# Minibinder mutations against a Bacteroidota response regulatory domain

The target was a response regulatory domain-containing protein from Bacteroidota, possibly just one domain of it.

Target sequence: MRDPKDLKILFAEDNRIIQRIAFFTFGQMGIPIDFASNGKEALEMYRNKKYDLILMDMQMPVMDGLEATRQIRAFEKETNPDNRVYIVALTANIISEKKDECLLAGMDDFMEKPFQEQKLRSLLLKSF

Starting binder: MPELSEREYLEAAEDALDRGDKEEFIRTMREYSGAPDTEPMERYLSRSFEELRREREEEKRRQ

Co-folded model of the target and the binder:
Amino acid sequence: MRDPKDLKILFAEDNRIIQRIAFFTFGQMGIPIDFASNGKEALEMYRNKKYDLILMDMQMPVMDGLEATRQIRAFEKETNPDNRVYIVALTANIISEKKDECLLAGMDDFMEKPFQEQKLRSLLLKSF
Amino acid sequence: MPELSEREYLEAAEDALDRGDKEEFIRTMREYSGAPDTEPMERYLSRSFEELRREREEEKRRQ
């Protein structure tokens, strides 16, 4: 298991309140995190820095989580197909989420909101 | 303890921001995150309250 403090994490989330809580939560865990406020910004940040994990909110302005994921996967295919970032869909209702569409777009896992430290710890333990 | 949806937490937090109710904002966000009740958390959330209120006030002036 890789030390979570060494992970490079991008959180794509447009809501400022959620961003501030996530910043503190990851800070309490000693884990640095970057934020993108929409899918287009998330893609641009990914083009400029290697990340181990993207927490991708499904509903964002400008570019939503599905489209952002598709473009990230296209970028990886063009530049380094062996370097595949782990992408987790953040959804308000995991049961009603169109999981087949998300998996086809290239998402690897799902986490139900609200975002909480225990849910995050469980995800990191399972995936890394 | 009662479990709220994300929307319910955010609505409560936004309402607390609008009313200027810092203590309710801090309690709501602590419950949302599951974070412990510590002095650093309280200071962070207090600063967040002030910064978010300034951002909302700035948005109103641009409208």
């Amino acid at each position: 298991m890789r030390d979570p403090k060494d992970l490079k994490i991008l959180f794509a989330e447009d809501n400022r309140i959620i961003q501030r809580i996530a910043f503190f939560t990851f800070g309490q865990m000693g884990i640095p995190i970057d934020f993108a406020s929409n899918g287009k910004e998330a893609l641009e940040m990914y083009r400029n820095k290697k990340y181990d994990l993207i927490l991708m909110d499904m509903q964002m302005p400008v570019m939503d989580g599905l489209e952002a994921t598709r473009q990230i996967r296209a970028f990886e295919k063009e530049t380094n197909p062996d370097n595949r970032v782990y992408i987790v869909a953040l959804t308000a209702n995991i049961i009603s989420e169109k999981k087949d569409e998300c998996l086809l777009a290239g998402m690897d896992d799902f986490m139900e909101k609200p975002f909480q430290e225990q849910k995050l710890r469980s995800l990191l333990l399972k995936s890394f | 303890m009662p479990e709220l949806s994300e929307r319910e937490y955010l609505e409560a937090a936004e309402d607390a921001l609008d009313r200027g109710d810092k203590e309710e904002f801090i309690r709501t966000m602590r419950e949302y995150s599951g974070a412990p009740d510590t002095e650093p958390m309280e200071r962070y959330l207090s600063r967040s309250f002030e910064e978010l209120r300034r951002e909302r006030e700035e948005e109103k002036r641009r409208q």

Nothing was measured in a lab: all structures and outcomes here came from computational prediction.

## The target's F24 and its surroundings

In round 1, P40R came out ahead of the starting design in the prediction and became the running best. On the binder's helix 3, proline had only grazed target F24, whereas arginine lay against the ring, probably thanks to its longer reach.

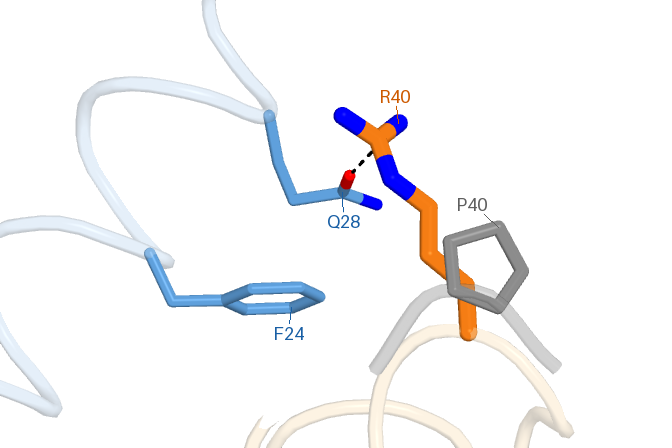
P40R near target F24 and Q28, with the old side chain gray, the new one orange and target residues blue. Only one of the repeated predictions is pictured each time, with dashes for its possible hydrogen bonds; a bond that most other predictions lack is treated as absent in the text.

Round 2's E31K+Y44L underperformed in silico and was dropped. Binder Y44 had contacted target R20, F23 and F24 and hydrogen-bonded to R20's backbone; leucine reached only I21 and F24. Binder position 31 lost a faint contact with target Q116. The missing ring was the likelier cause, though neither mutation was tested alone.

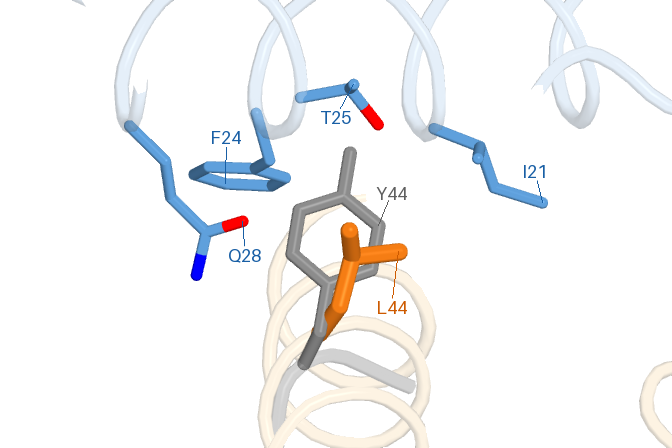
Y44L near target I21, F24, T25 and Q28, with the old binder overlaid on the new pose.

Y32W+A35I, in round 3, was predicted to bind better and was kept. On helix 2, tryptophan gave up hydrogen bonds to target F115 and Q116 but added I18 to its contacts with I21 and P114. In the following loop, isoleucine reached target F24, where alanine had made no lasting contact. Either may have helped by burying more nonpolar surface.

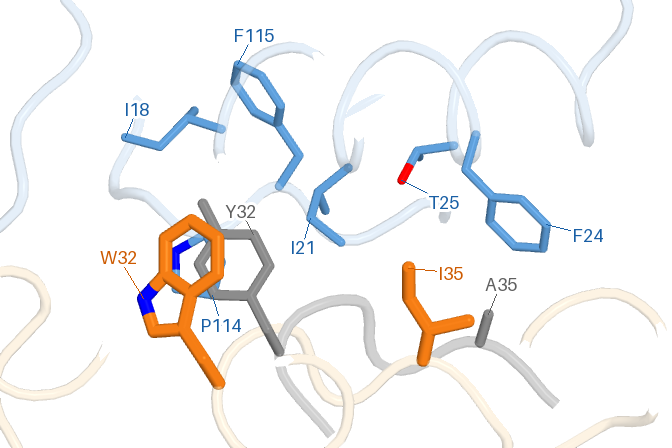
Y32W+A35I among target I18, I21, F24 and P114.

## Around the target's N15, I17 and I18

Round 4 tried E6V+L10P, which came out behind in the prediction and was discarded. Valine removed the binder's salt bridge to target K113, and proline largely lost leucine's contacts with target N15, I17 and I18. Lacking a backbone NH, proline may also have strained helix 1.

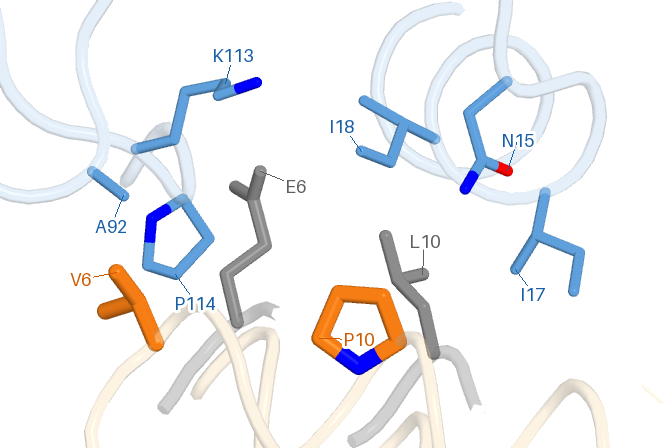
E6V+L10P facing target N15, I17, I18 and K113.

With M29L+E39P+M41A in round 5, the prediction stayed about level, so the running best stood. Binder L29 met target I17 and I21 as methionine had, position 41 still touched target F24, and position 39 remained off the interface.

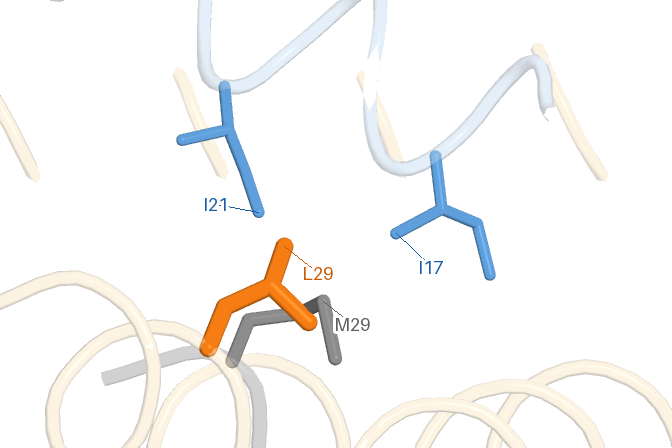
M29L beside target I17 and I21.

Round 6, L10E+E51D, was predicted to bind worse and was not kept. Binder E10 hydrogen-bonded to target N15 but lost I17 and I18, suggesting that a charge suited this greasy patch poorly. Binder D51 preserved the salt bridge to target R20.

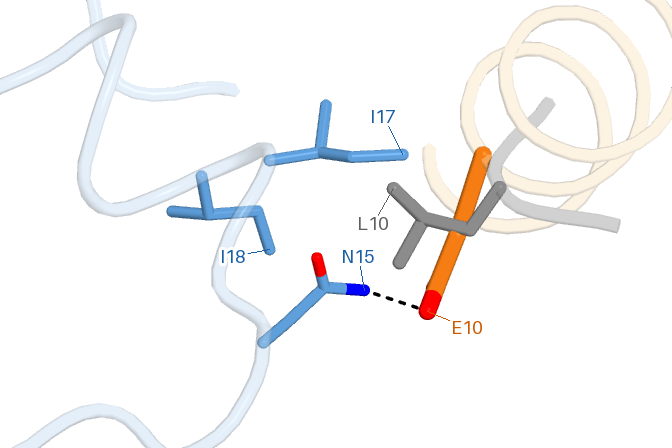
L10E with target N15, I17 and I18.

A13N underperformed in silico in round 7 and was set aside. Both alanine and asparagine merely brushed target I17, and the contacts offered no clear explanation.

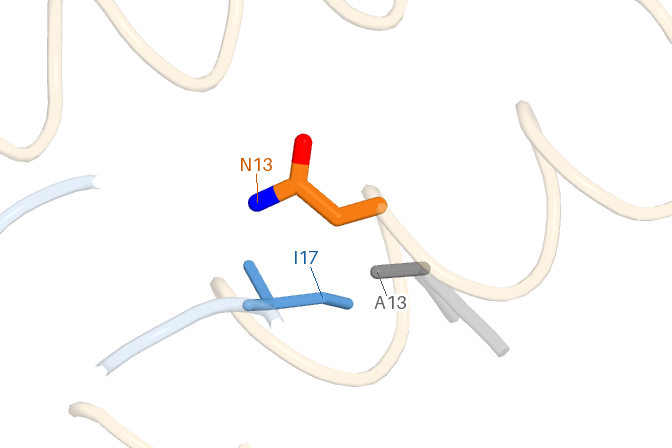
A13N next to target I17.

## Binder helix 3 and the target's R20

In round 8, R40Y+Y44W came out far behind in the prediction and was rejected. Binder Y40 retained arginine's contact with target F24 and hydrogen bond to Q28. W44 gained target I21 but lost F23 and the hydrogen bonds to R20, while binder W32 came away from I21. The larger ring may have crowded the site.

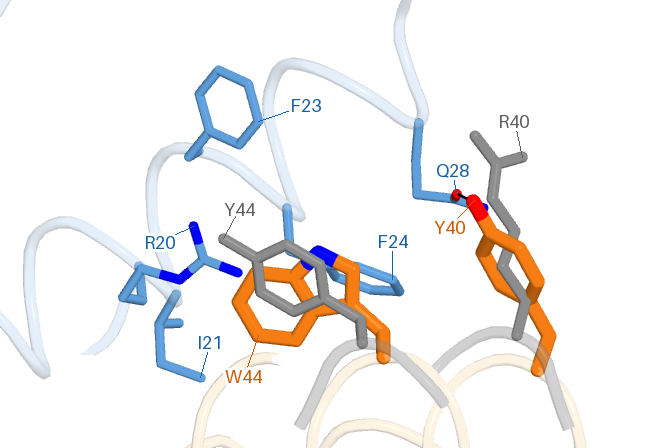
R40Y+Y44W near target R20, I21, F23, F24 and Q28.

Round 9's Y44F+L45F+E51D outperformed the running best in silico and replaced it. Binder F44 still contacted target R20, F23 and F24, so tyrosine's hydrogen bonds appeared dispensable here. Where binder L45 had skimmed target I21, phenylalanine rested against R20, I21 and F24, a plausible but unisolated source of the gain. Binder D51 maintained the salt bridge to R20.

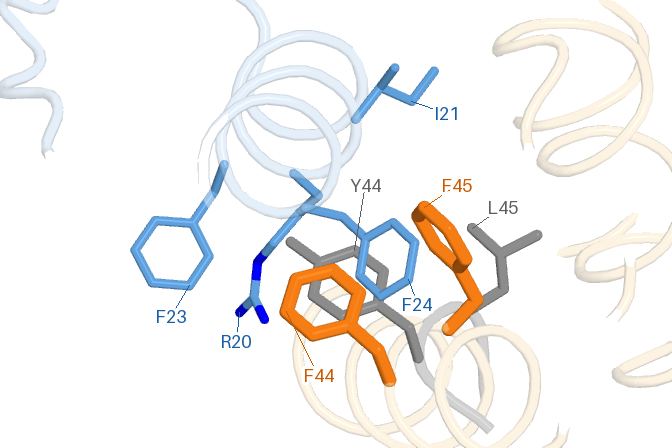
Y44F+L45F with target R20, I21, F23 and F24.

A13M+L52F made little difference to the prediction in round 10 and was not carried forward. Methionine touched target I17 as alanine had. Binder F52 added target I17 and R20 to leucine's contact with R16, but binder E6 and Y9 lost target P114, perhaps offsetting that.

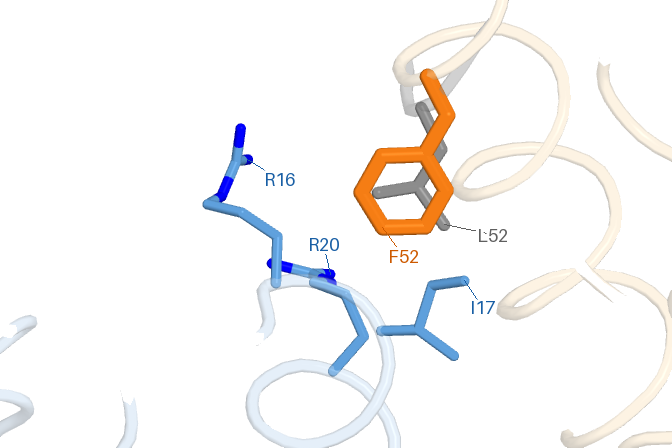
L52F beside target R16, I17 and R20.

## Binder helix 1 and the target's I17 and K113

Round 11 introduced E6D+L10F, which was predicted to bind far worse and was dropped. The shorter aspartate lost the salt bridge to target K113 and the contact with I18. Phenylalanine, despite its size, found no consistent partner where leucine had touched target I17.

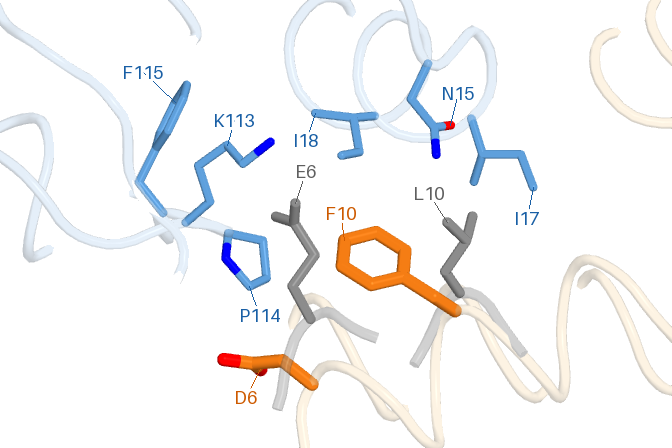
E6D+L10F near target I17, I18, K113 and P114.

E6R+I35V+F45L, in round 12, heavily underperformed in silico and was discarded. Arginine formed salt bridges with target E13 and D57 but brought positive charge close to K113. The smaller binder V35 only grazed target F24, and L45 lost phenylalanine's hold on target R20, I21 and F24. All three mutations could have contributed.

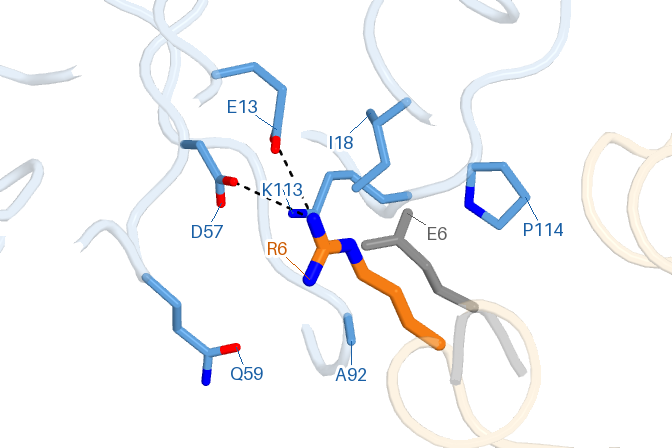
E6R among target E13, D57 and K113.

In round 13, Y9M+M29L came out ahead in the prediction and became the running best. Binder position 9 traded target P114 for light contacts with I17, I18 and I21. L29 kept methionine's partners, target I17 and I21, and binder F25 gained I17. These shifts did not clearly explain the gain, and M29L had also been part of the level round 5.

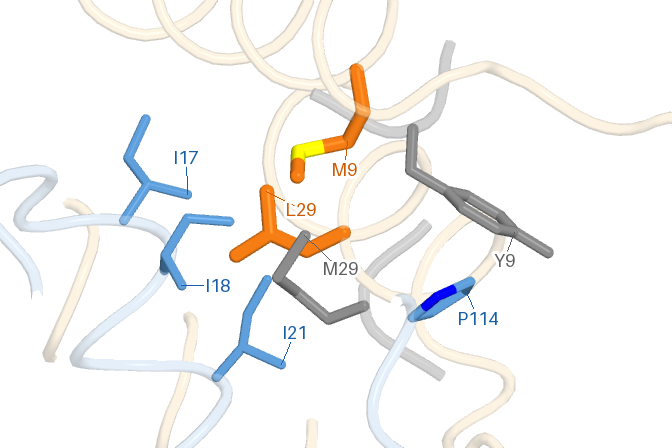
Y9M+M29L facing target I17, I18, I21 and P114.

Round 14's E14N+T28A was predicted to bind about equally well and was not adopted. Both binder positions were peripheral: 14 brushed target I17 before and after, and 28 had no stable target partner.

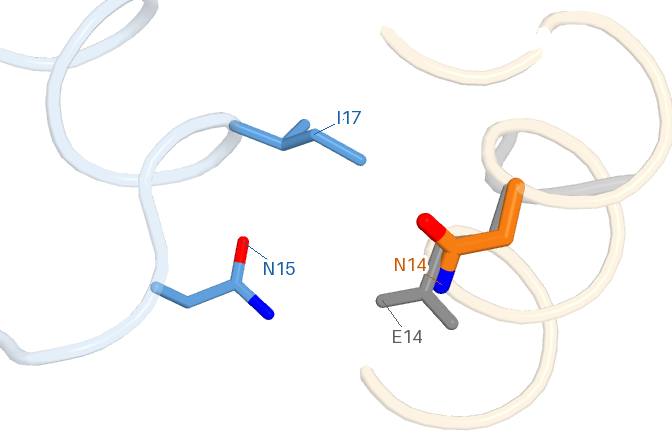
E14N near target N15 and I17.

E14F+E55A came out behind in the prediction in round 15, leaving the running best in place. Phenylalanine settled against target I17, but alanine removed helix 3's salt bridge to target R16. That loss may have outweighed the new nonpolar contact.

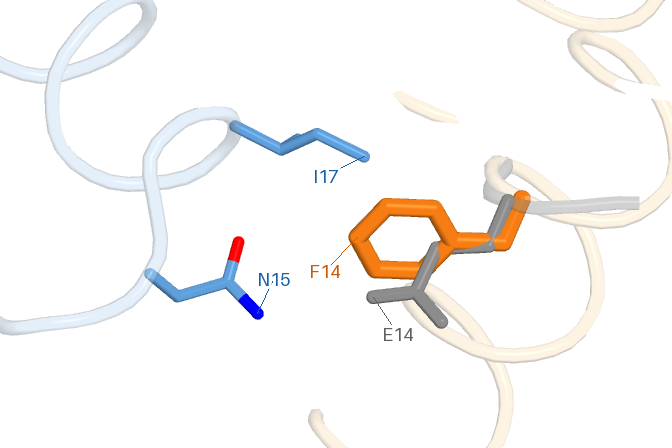
E14F beside target N15 and I17.

Round 16 tested E6D alone, which was predicted to bind far worse and was rejected. Aspartate still touched target K113 but lost the salt bridge to it, along with the contact with I18. Because the charge was unchanged, glutamate's extra methylene probably supplied the necessary reach. This mutation could also account for much of round 11's loss.

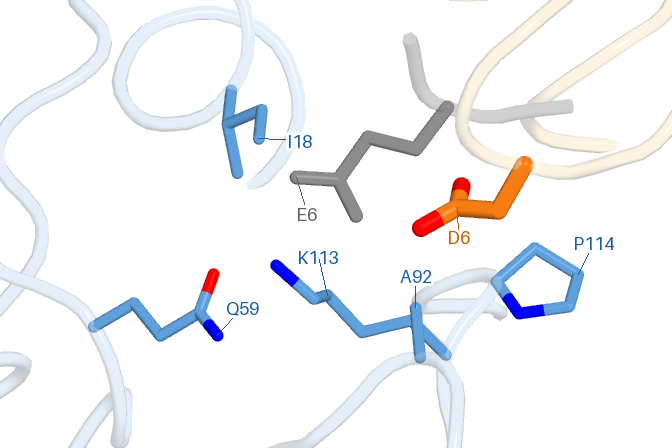
E6D with target I18, A92, K113 and P114.

## The binder loop beside the target's F24

In round 17, I35Y underperformed in silico and was not kept. Tyrosine retained isoleucine's contact with target F24 and added a contact and hydrogen bond with T25, so the contacts alone did not explain the loss.

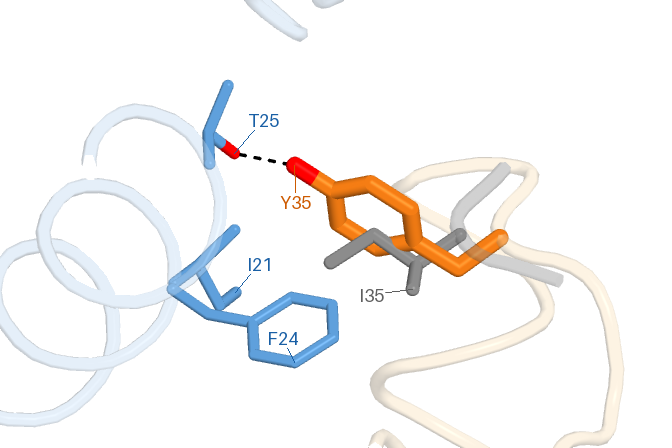
I35Y near target I21, F24 and T25.

## The interface as a whole

The overall best design, from round 13, carried Y9M+M29L+Y32W+A35I+P40R+Y44F+L45F+E51D. It was predicted to bind far better than the start, with a confidently modelled interface.

Final binder: MPELSEREMLEAAEDALDRGDKEEFIRTLREWSGIPDTERMERFFSRSFEDLRREREEEKRRQ

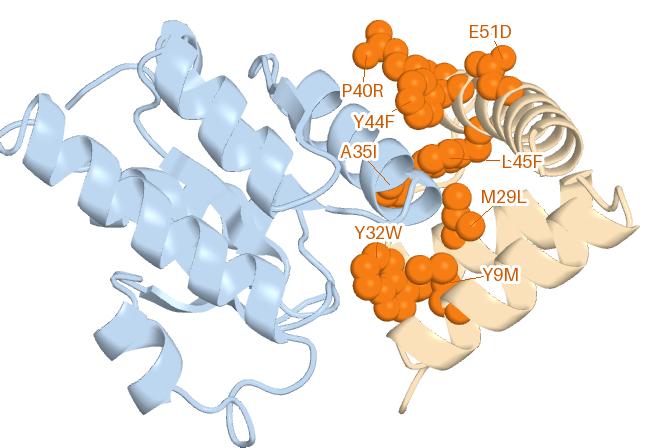
The final complex, with the target pale blue, the binder pale orange and side chains that differ from the start as orange spheres.

The predictions favored nonpolar cover over the target helix bearing I17, I18, I21, F23 and F24. Binder L10, F25, L29 and W32 covered the isoleucines, with W32 also reaching target P114 and F115. Binder I35, M41, F44 and F45 surrounded target F24, with isoleucine preferred at 35 and phenyl rings at 44 and 45.

Among polar contacts, the predictions most clearly favored glutamate at binder position 6, paired with target K113. Binder R40 helped on its own and ended up hydrogen-bonded to target Q28, while binder S48 and E55 engaged target R20 and R16, respectively.

Single mutations argued against aspartate at binder position 6, asparagine at 13 and tyrosine at 35. Combined mutations also suggested avoiding valine or arginine at 6, replacements for L10, leucine or tryptophan at 44, smaller side chains at 35 and 45, and loss of the acid at 55.